The target was a DUF192 domain-containing protein from an Actinomycetota bacterium.

Target sequence: MRVDHQVQPSVGVRASGRLRFSVTAPHCQGQLRLMVLDREGRVQHRMPLDPRGVRTPLQLTGFPRGEVFLVCAFCEDELVWSAPVLAG

Starting nanobody, numbered sequentially along the chain: QVQLQESGGGLVQAGGSLRLSCKASGIIFSIYTVTWYRQAPGKERELVALIHPGGSTFTVDSVKGRFTISRDNVQNTVYLEMNNLKPEDTAVYYCNARNLDTGVSYWGQGTQVTVSS

Backbone model:
């Protein structure tokens, strides 16, 4: 199953794209959370993740096409996964 | 035995600078994502900056332009250069090294940074 999450675009948004990724190695015994940062280090999106569904591909819409974002997963307050993702 | 040792914290006046160090033994930092976190009393621990094995860095907006993370492979040490410090930067700063492929993770003990106005 694909999970589509729409994020409201920020001011000055280029053509809307999506981030596609899978969180590949979560070893989390607590709350799993996702955080998306832009290249300026601003948090653009936060969401909880269900650990049982994290291996499925995720898609987040509403990101300026052509820009790279850092997608991070935290277990409680520890970074457990991150990847740069190009909005496409 | 793996150890991460933070140092360089202390008391500094607003506008001042500090350089925090995180020195590792028992691992080679270049294959780890190294992350600086900070935690102020009564608040959640928050991400400050990170450096990936390939050398790419990220810094959160609240400290961008003031803090810089870097790695010295000869010294097996990661630094956080903190400039133009503000009272809201007061916290215990923690270093974490994590291999994101294996999930192996190590924490330092933390170093206190106190910025007086």
């Amino acid at each position: 199953m694909r999970v589509d999450h729409q994020v409201q675009p920020s001011v000055g948004v280029r053509a809307s794209g999506r981030l596609r990724f899978s969180v590949t190695a979560p070893h989390c015994q607590g709350q799993l959370r996702l955080m998306v940062l832009d290249r300026e280090g601003r948090v653009q999106h936060r969401m909880p993740l269900d650990p049982r569904g994290v291996r499925t591909p995720l898609q987040l819409t509403g990101f300026p096409r052509g820009e790279v974002f850092l997608v991070c997963a935290f277990c409680e307050d520890e970074l457990v996964w991150s990847a740069p993702v190009l909005a496409g | 035995q793996v150890q991460l040792q933070e140092s360089g914290g202390g008391l500094v006046q607003a506008g001042g600078s500090l350089r925090l160090s995180c020195k590792a033994s028992g691992i080679i930092f270049s294959i780890y994502t190294v992350t600086w976190y900070r935690q102020a009393p009564g608040k959640e621990r928050e991400l400050v900056a990170l450096i990936h094995p390939g050398g790419s860095t990220f810094t959160v907006d609240s400290v961008k332009g003031r803090f810089t993370i870097s790695r010295d492979n000869v010294q097996n040490t990661v630094y956080l250069e903190m400039n133009n410090l503000k009272p809201e930067d007061t916290a215990v700063y923690y270093c974490n090294a994590r291999n994101l492929d294996t999930g192996v993770s190590y924490w330092g003990q933390g170093t206190q940074v106190t910025v007086s106005s």

Nothing was measured in the laboratory: all structures and effects on binding are computational predictions.

## Candidate 1: Arg98Asn

Arg98, in the binder's CDR3, formed a salt bridge with the target's Glu78 and lay against Val80. Following Arg98Asn, predicted binding was sharply reduced, and the starting sequence remained the parent. No reliable binding pose emerged. Short, neutral asparagine probably could not replace arginine's reach toward these residues.

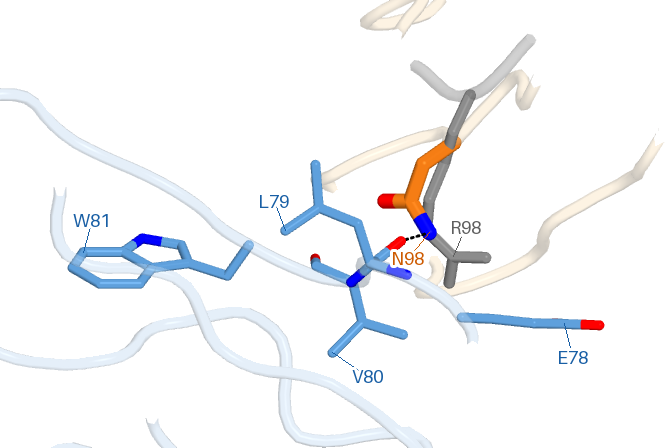
Arg98Asn near target residues Glu78 to Trp81, with the old side chain gray, the new one orange and the target blue. In every panel, a dashed line is a polar contact in that particular model; the text follows the consensus of the predictions, so the two can differ.

## Candidate 2: Thr59Ser and Leu100Phe

Thr59 in CDR2 grazed the target's Glu40 and Gly41, while Leu100 in CDR3 rested on the target's Trp81. With Thr59Ser and Leu100Phe in place, the modelled binder fell far short of the parent sequence, and both were dropped. Its placement on the target was uncertain, and either substitution could have been responsible.

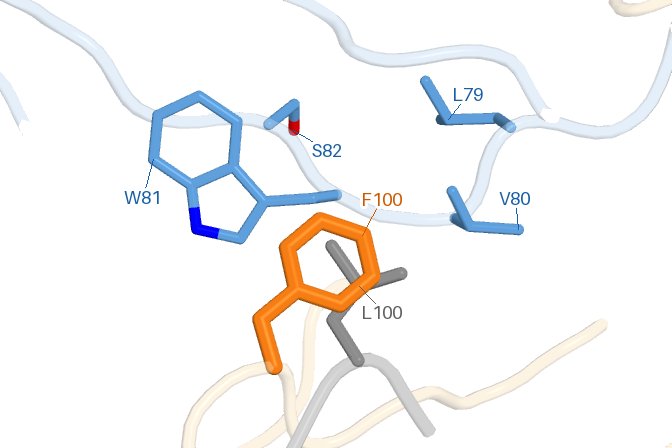
Leu100Phe beside target residues Leu79 to Ser82.

## Candidate 3: Leu100Ile

Leu100Ile changed only the residue resting on the target's Trp81. Its predicted effect on binding was strongly unfavorable, and it was discarded. Although isoleucine is an isomer of leucine, the candidate found no dependable pose, so matching size and hydrophobicity did not appear sufficient here.

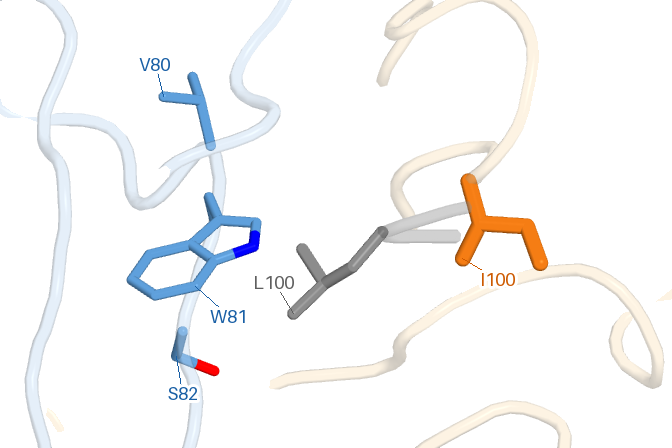
Leu100Ile near the target's Val80, Trp81 and Ser82.

## Candidate 4: Leu100Thr

The same leucine on the target's Trp81 was next replaced by a smaller, polar residue. Following Leu100Thr, computed binding was enhanced, and this candidate became the parent sequence.

Thr100 made no persistent contact. Elsewhere, the binder's Arg45 gained packing and a salt bridge with the target's Asp77, and the binder's Glu44 no longer sat near that like charge. The benefit may therefore have been indirect. Threonine branches as isoleucine does, so branching alone could not explain the previous result.

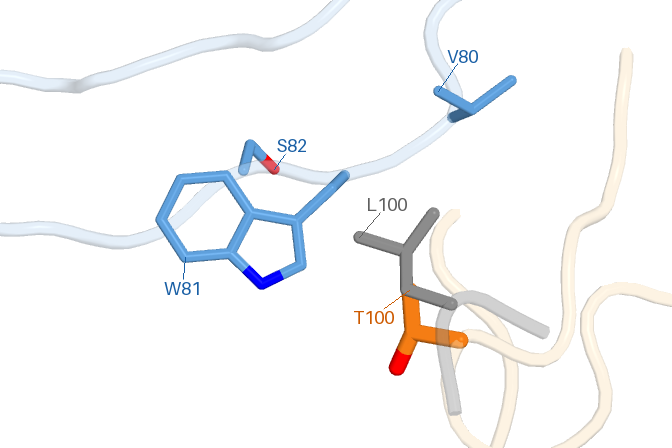
Leu100Thr shown with the target's Val80, Trp81 and Ser82.

## Candidate 5: Ser56Ile

Ser56 in CDR2 had no lasting contact with the target. With Ser56Ile in place, the binder was predicted to outbind the parent sequence, and the substitution was kept.

Ile56 packed against the target's Leu37, Arg39 and Leu70, and the pose shifted. The binder's Thr33 and Leu50 now met the target's Leu79, while His52 traded a hydrogen bond to the target's Ser82 for packing on Leu70. Arg45 lost its contacts with the target's Asp77. Covering the two leucines beside Ile56 with a nonpolar side chain probably outweighed the lost polar interactions.

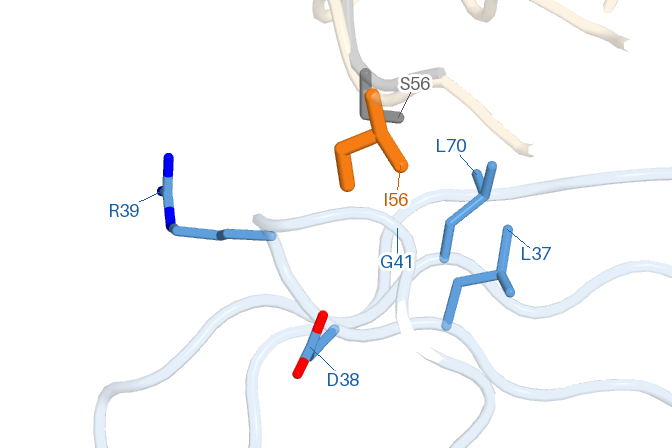
Ser56Ile near the target's Leu37, Arg39 and Leu70, with the previous binder superposed on the candidate's pose.

## Candidate 6: His52Thr

His52 in CDR2 lay against the target's Leu70 and Pro84. His52Thr was evaluated, and the prediction was strongly unfavorable, leaving the parent sequence unchanged. No convincing pose was obtained. Threonine may have been too small to span the surface covered by the flat histidine ring.

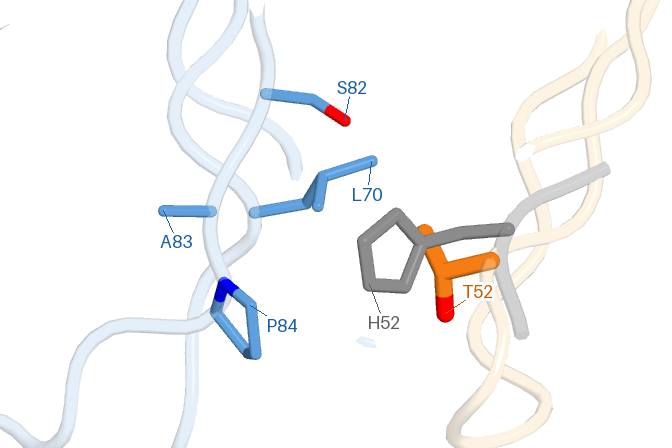
His52Thr beside the target's Leu70, Ser82, Ala83 and Pro84.

## Candidate 7: His52Asn and Phe58Thr

This candidate replaced two CDR2 rings: His52, on the target's Leu70 and Pro84, and Phe58, on the target's Met35, Leu37 and Val43. Following His52Asn and Phe58Thr, predicted binding dropped steeply, and neither was retained. The binder could not be placed with confidence. Both substitutions plausibly removed packing from nonpolar surfaces, but their effects could not be separated.

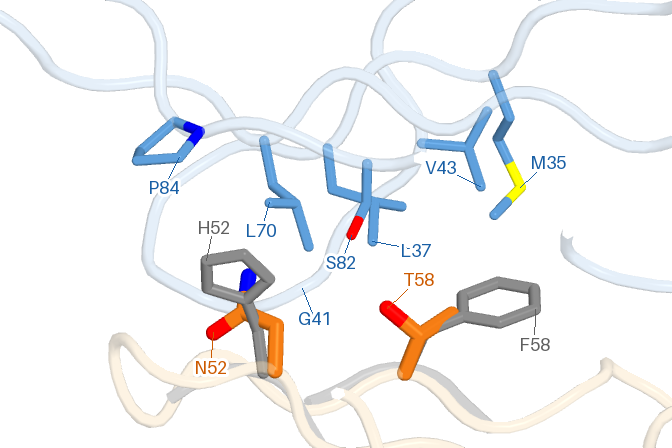
His52Asn and Phe58Thr superposed on the earlier design's pose, near the target's Met35, Leu37, Val43, Leu70 and Pro84.

## Candidate 8: Thr100Ser

The binder's Thr100 now only brushed the target's Ser82. With Thr100Ser in place, the modelled binder outperformed the parent sequence and replaced it. Ser100 packed on the target's Trp81 and hydrogen-bonded to the backbone of Ser82. Removing a methyl group probably let the residue approach this strand more closely.

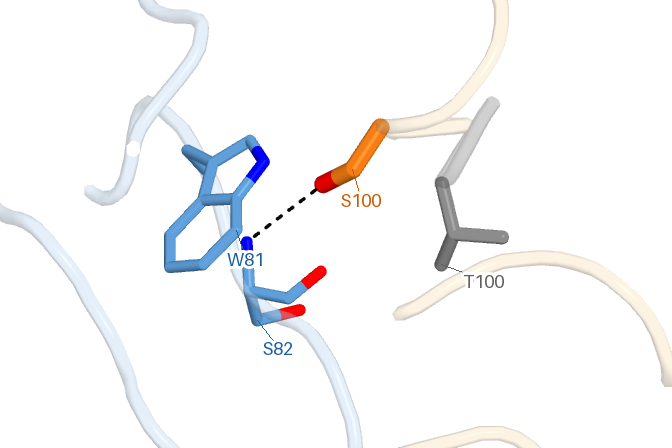
Thr100Ser next to the target's Trp81 and Ser82.

## Candidate 9: Gly54Val and Ser100Asp

Gly54 in CDR2 had no stable target contact, whereas Ser100 touched the target's Trp81 and bonded to the Ser82 backbone. Gly54Val and Ser100Asp were evaluated together, the prediction was favorable, and both entered the parent sequence.

Val54 likewise made no steady contact. Asp100 packed against and hydrogen-bonded to the target's Ser82, while the packing on Trp81 disappeared, as did that of the binder's Leu50 on the target's Leu79. Aspartate is a good hydrogen-bond acceptor, but valine could also have restrained its loop, so neither could be credited alone.

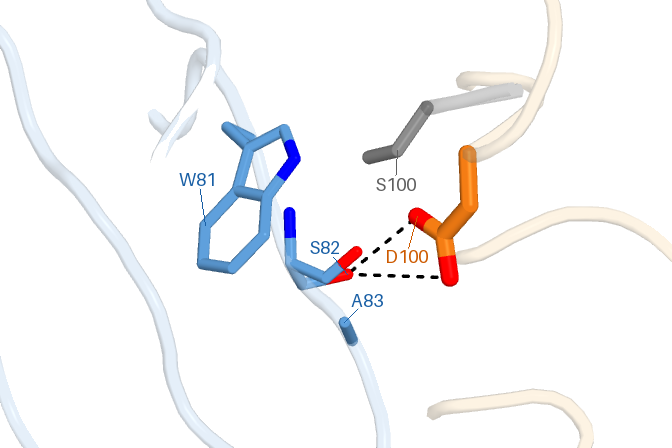
Ser100Asp near the target's Trp81, Ser82 and Ala83.

## Candidate 10: Arg98Glu

In the current parent sequence, Arg98 hydrogen-bonded to the backbone of the target's Leu79 and packed on Val80. Following Arg98Glu, computed binding was greatly reduced, and arginine was retained.

Glu98 still touched the target's Val80 but lost the backbone bond, while the binder's His52 regained its bond to the target's Ser82. Placing a negative charge near the target's Glu78 was a likely cost.

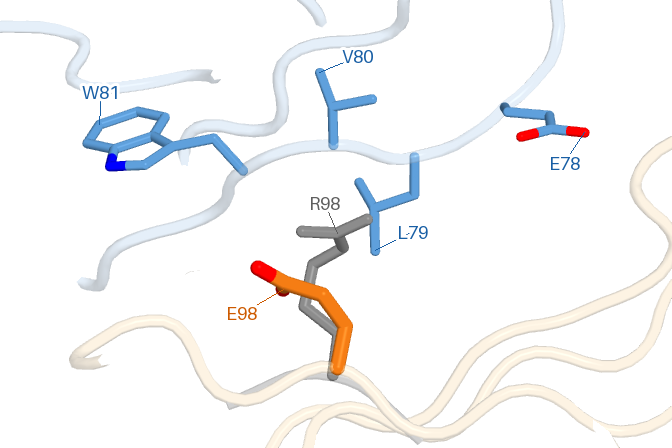
Arg98Glu alongside target residues Glu78 to Trp81.

## Candidate 11: Thr57Gly

Thr57 in CDR2 made only glancing contact with the target's Leu37, Glu40 and Gly41. With Thr57Gly in place, the binder was predicted to roughly match the parent sequence, which was kept. Gly57 still skimmed the target's Glu40 and Gly41, suggesting that the threonine side chain had contributed little.

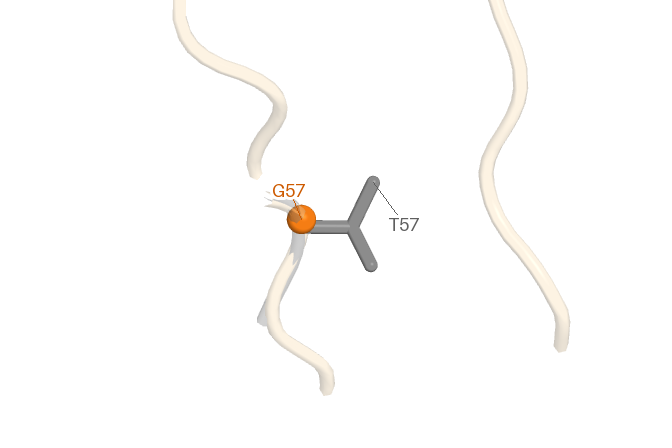
Thr57Gly, with no target residue close enough to be drawn.

## Candidate 12: Leu50Trp

Leu50 in CDR2 lightly touched the target's Leu70 and Phe74. Leu50Trp was evaluated, and its predicted effect was strongly unfavorable, so it was set aside.

The binder adopted a different pose, with Trp50 against the target's Leu37, Arg39, Glu40 and Gly41 and hydrogen-bonded to the Arg39 backbone. The bulky indole probably did not fit the previous arrangement, and its new contacts apparently could not compensate for the move.

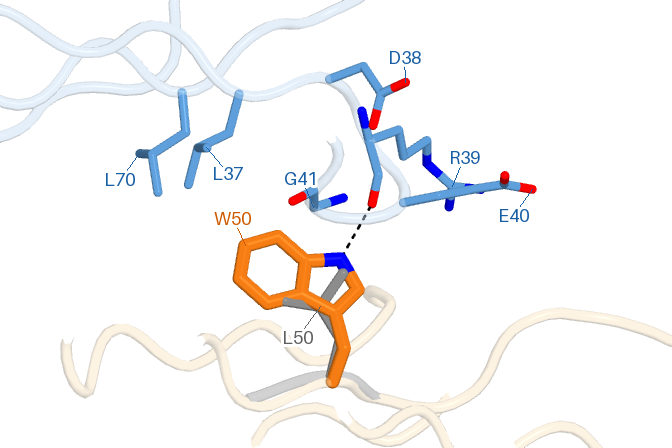
Leu50Trp near target residues Leu37 to Gly41 and Leu70, with the previous binder superposed on the candidate's pose.

## Candidate 13: Arg98Ile

This candidate put a nonpolar residue in place of Arg98, which bonded to the target's Leu79 backbone and lay on Val80. Following Arg98Ile, predicted binding was essentially unaltered, and the parent sequence stood.

Ile98 kept the packing on the target's Val80 without the hydrogen bond. Neither that bond nor a positive charge therefore seemed essential in this background, provided the replacement offered nonpolar contact and no negative charge.

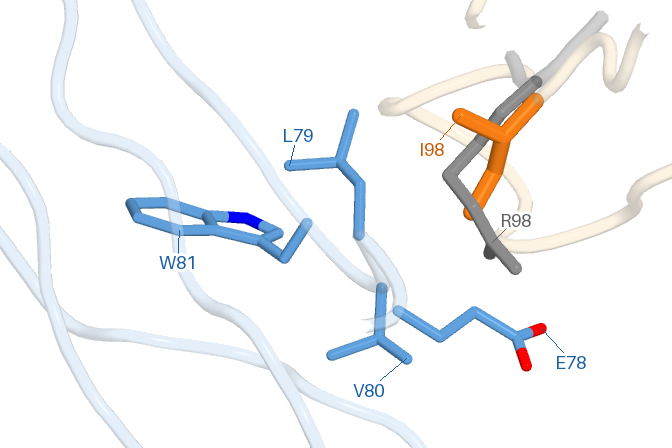
Arg98Ile shown with target residues Glu78 to Trp81.

## Candidate 14: Phe58Val

The binder's Phe58 covered the target's Met35, Leu37 and Val43. With Phe58Val in place, the modelled binder greatly underperformed the parent sequence and was not carried forward.

Val58 reached only the target's Leu37, and the binder's Arg98 lost its bond to the target's Leu79 backbone. Hydrophobicity alone seemed insufficient: this patch probably needed the breadth of the ring.

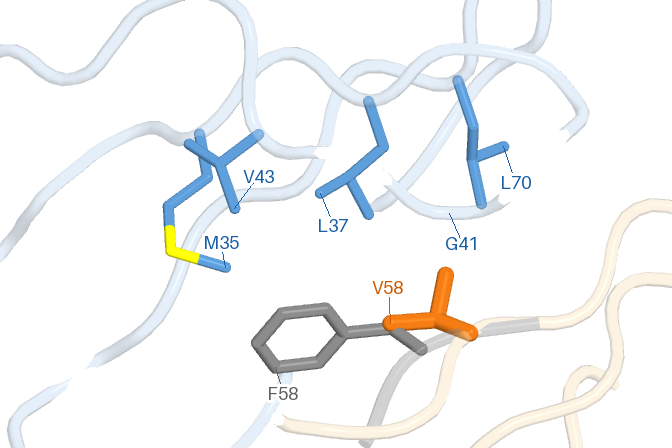
Phe58Val facing the target's Met35, Leu37, Val43 and Leu70.

## Candidate 15: Arg98Asp

Arg98Asp placed a short acidic residue where arginine met the target's Leu79 backbone and Val80. The predicted effect was unfavorable, and arginine stayed.

Asp98 only grazed the target's Val80 and Trp81. Lost packing and repulsion from the target's Glu78 were plausible causes, although the contacts did not explain why the penalty was milder than with glutamate.

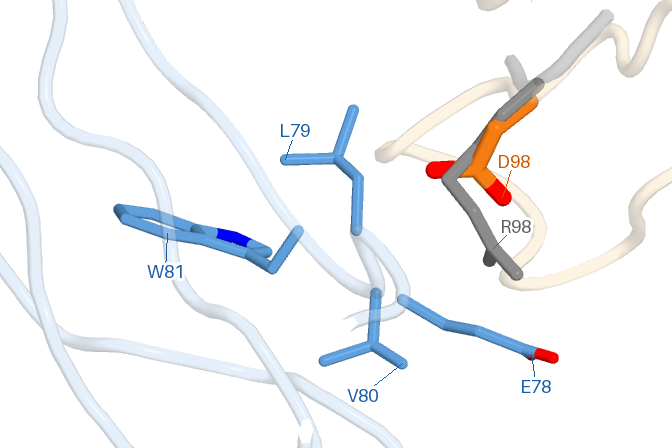
Arg98Asp near target residues Glu78 to Trp81.

## Candidate 16: Ile56Phe and Thr57Tyr

The binder's Ile56 packed on the target's Leu37, Arg39 and Leu70, while Thr57 lightly touched the target's Leu37, Glu40 and Gly41. Following Ile56Phe and Thr57Tyr, computed binding was about the same, and neither was adopted.

Phe56 left the target's Leu37 and contacted Asp38, Arg39, Val68, Phe69 and Leu70. Tyr57 lay against the target's Glu40 and Gly41 and hydrogen-bonded to the Glu40 backbone. The rings were accommodated, but the contacts did not reveal why broader coverage brought no net gain.

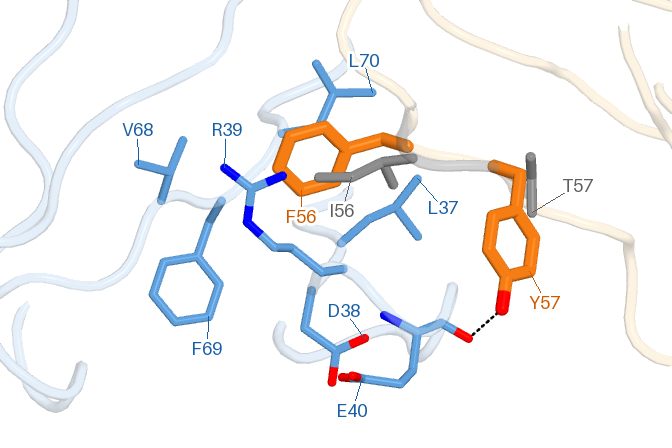
Ile56Phe and Thr57Tyr among target residues Leu37 to Glu40 and Val68 to Leu70.

## The resulting design

The best design was candidate 9, which differed from the start by Gly54Val, Ser56Ile and Leu100Asp. It was predicted to bind far better than the starting nanobody, with a confidently modelled interface.

Final sequence: QVQLQESGGGLVQAGGSLRLSCKASGIIFSIYTVTWYRQAPGKERELVALIHPVGITFTVDSVKGRFTISRDNVQNTVYLEMNNLKPEDTAVYYCNARNDDTGVSYWGQGTQVTVSS

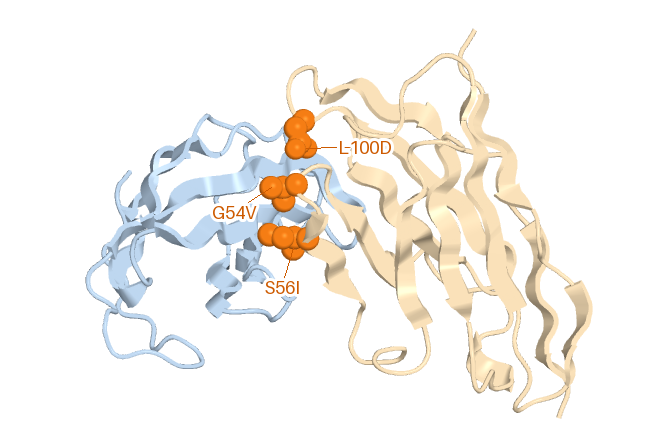
The final complex, with the target pale blue, the binder pale orange and the side chains that differ from the start as orange spheres.

The predictions favored covering the target's nonpolar strand surface with CDR2: Phe58 over Met35, Leu37 and Val43, His52 over Leu70 and Pro84, and a hydrophobic residue such as Ile56 over Leu37 and Leu70. Binder position 57 tolerated varied side chains, and the contribution of Val54 remained unresolved.

Along the target's Glu78 to Ser82 stretch, they favored arginine or isoleucine at binder position 98, packing on Val80, and a small polar residue at position 100, able to hydrogen-bond to Ser82. Binder residues that were never varied completed the interface: Thr33 and Tyr37 met the target's Leu79, Tyr37 and Trp107 its Glu78, and Leu47 its Phe74 and Asp77. The binder's Glu46 remained near the like charge of that aspartate.

The changes to avoid, according to the predictions, were shrinking the binder's rings at positions 52 and 58, introducing tryptophan at 50 or isoleucine at 100, and placing asparagine or an acidic residue at 98.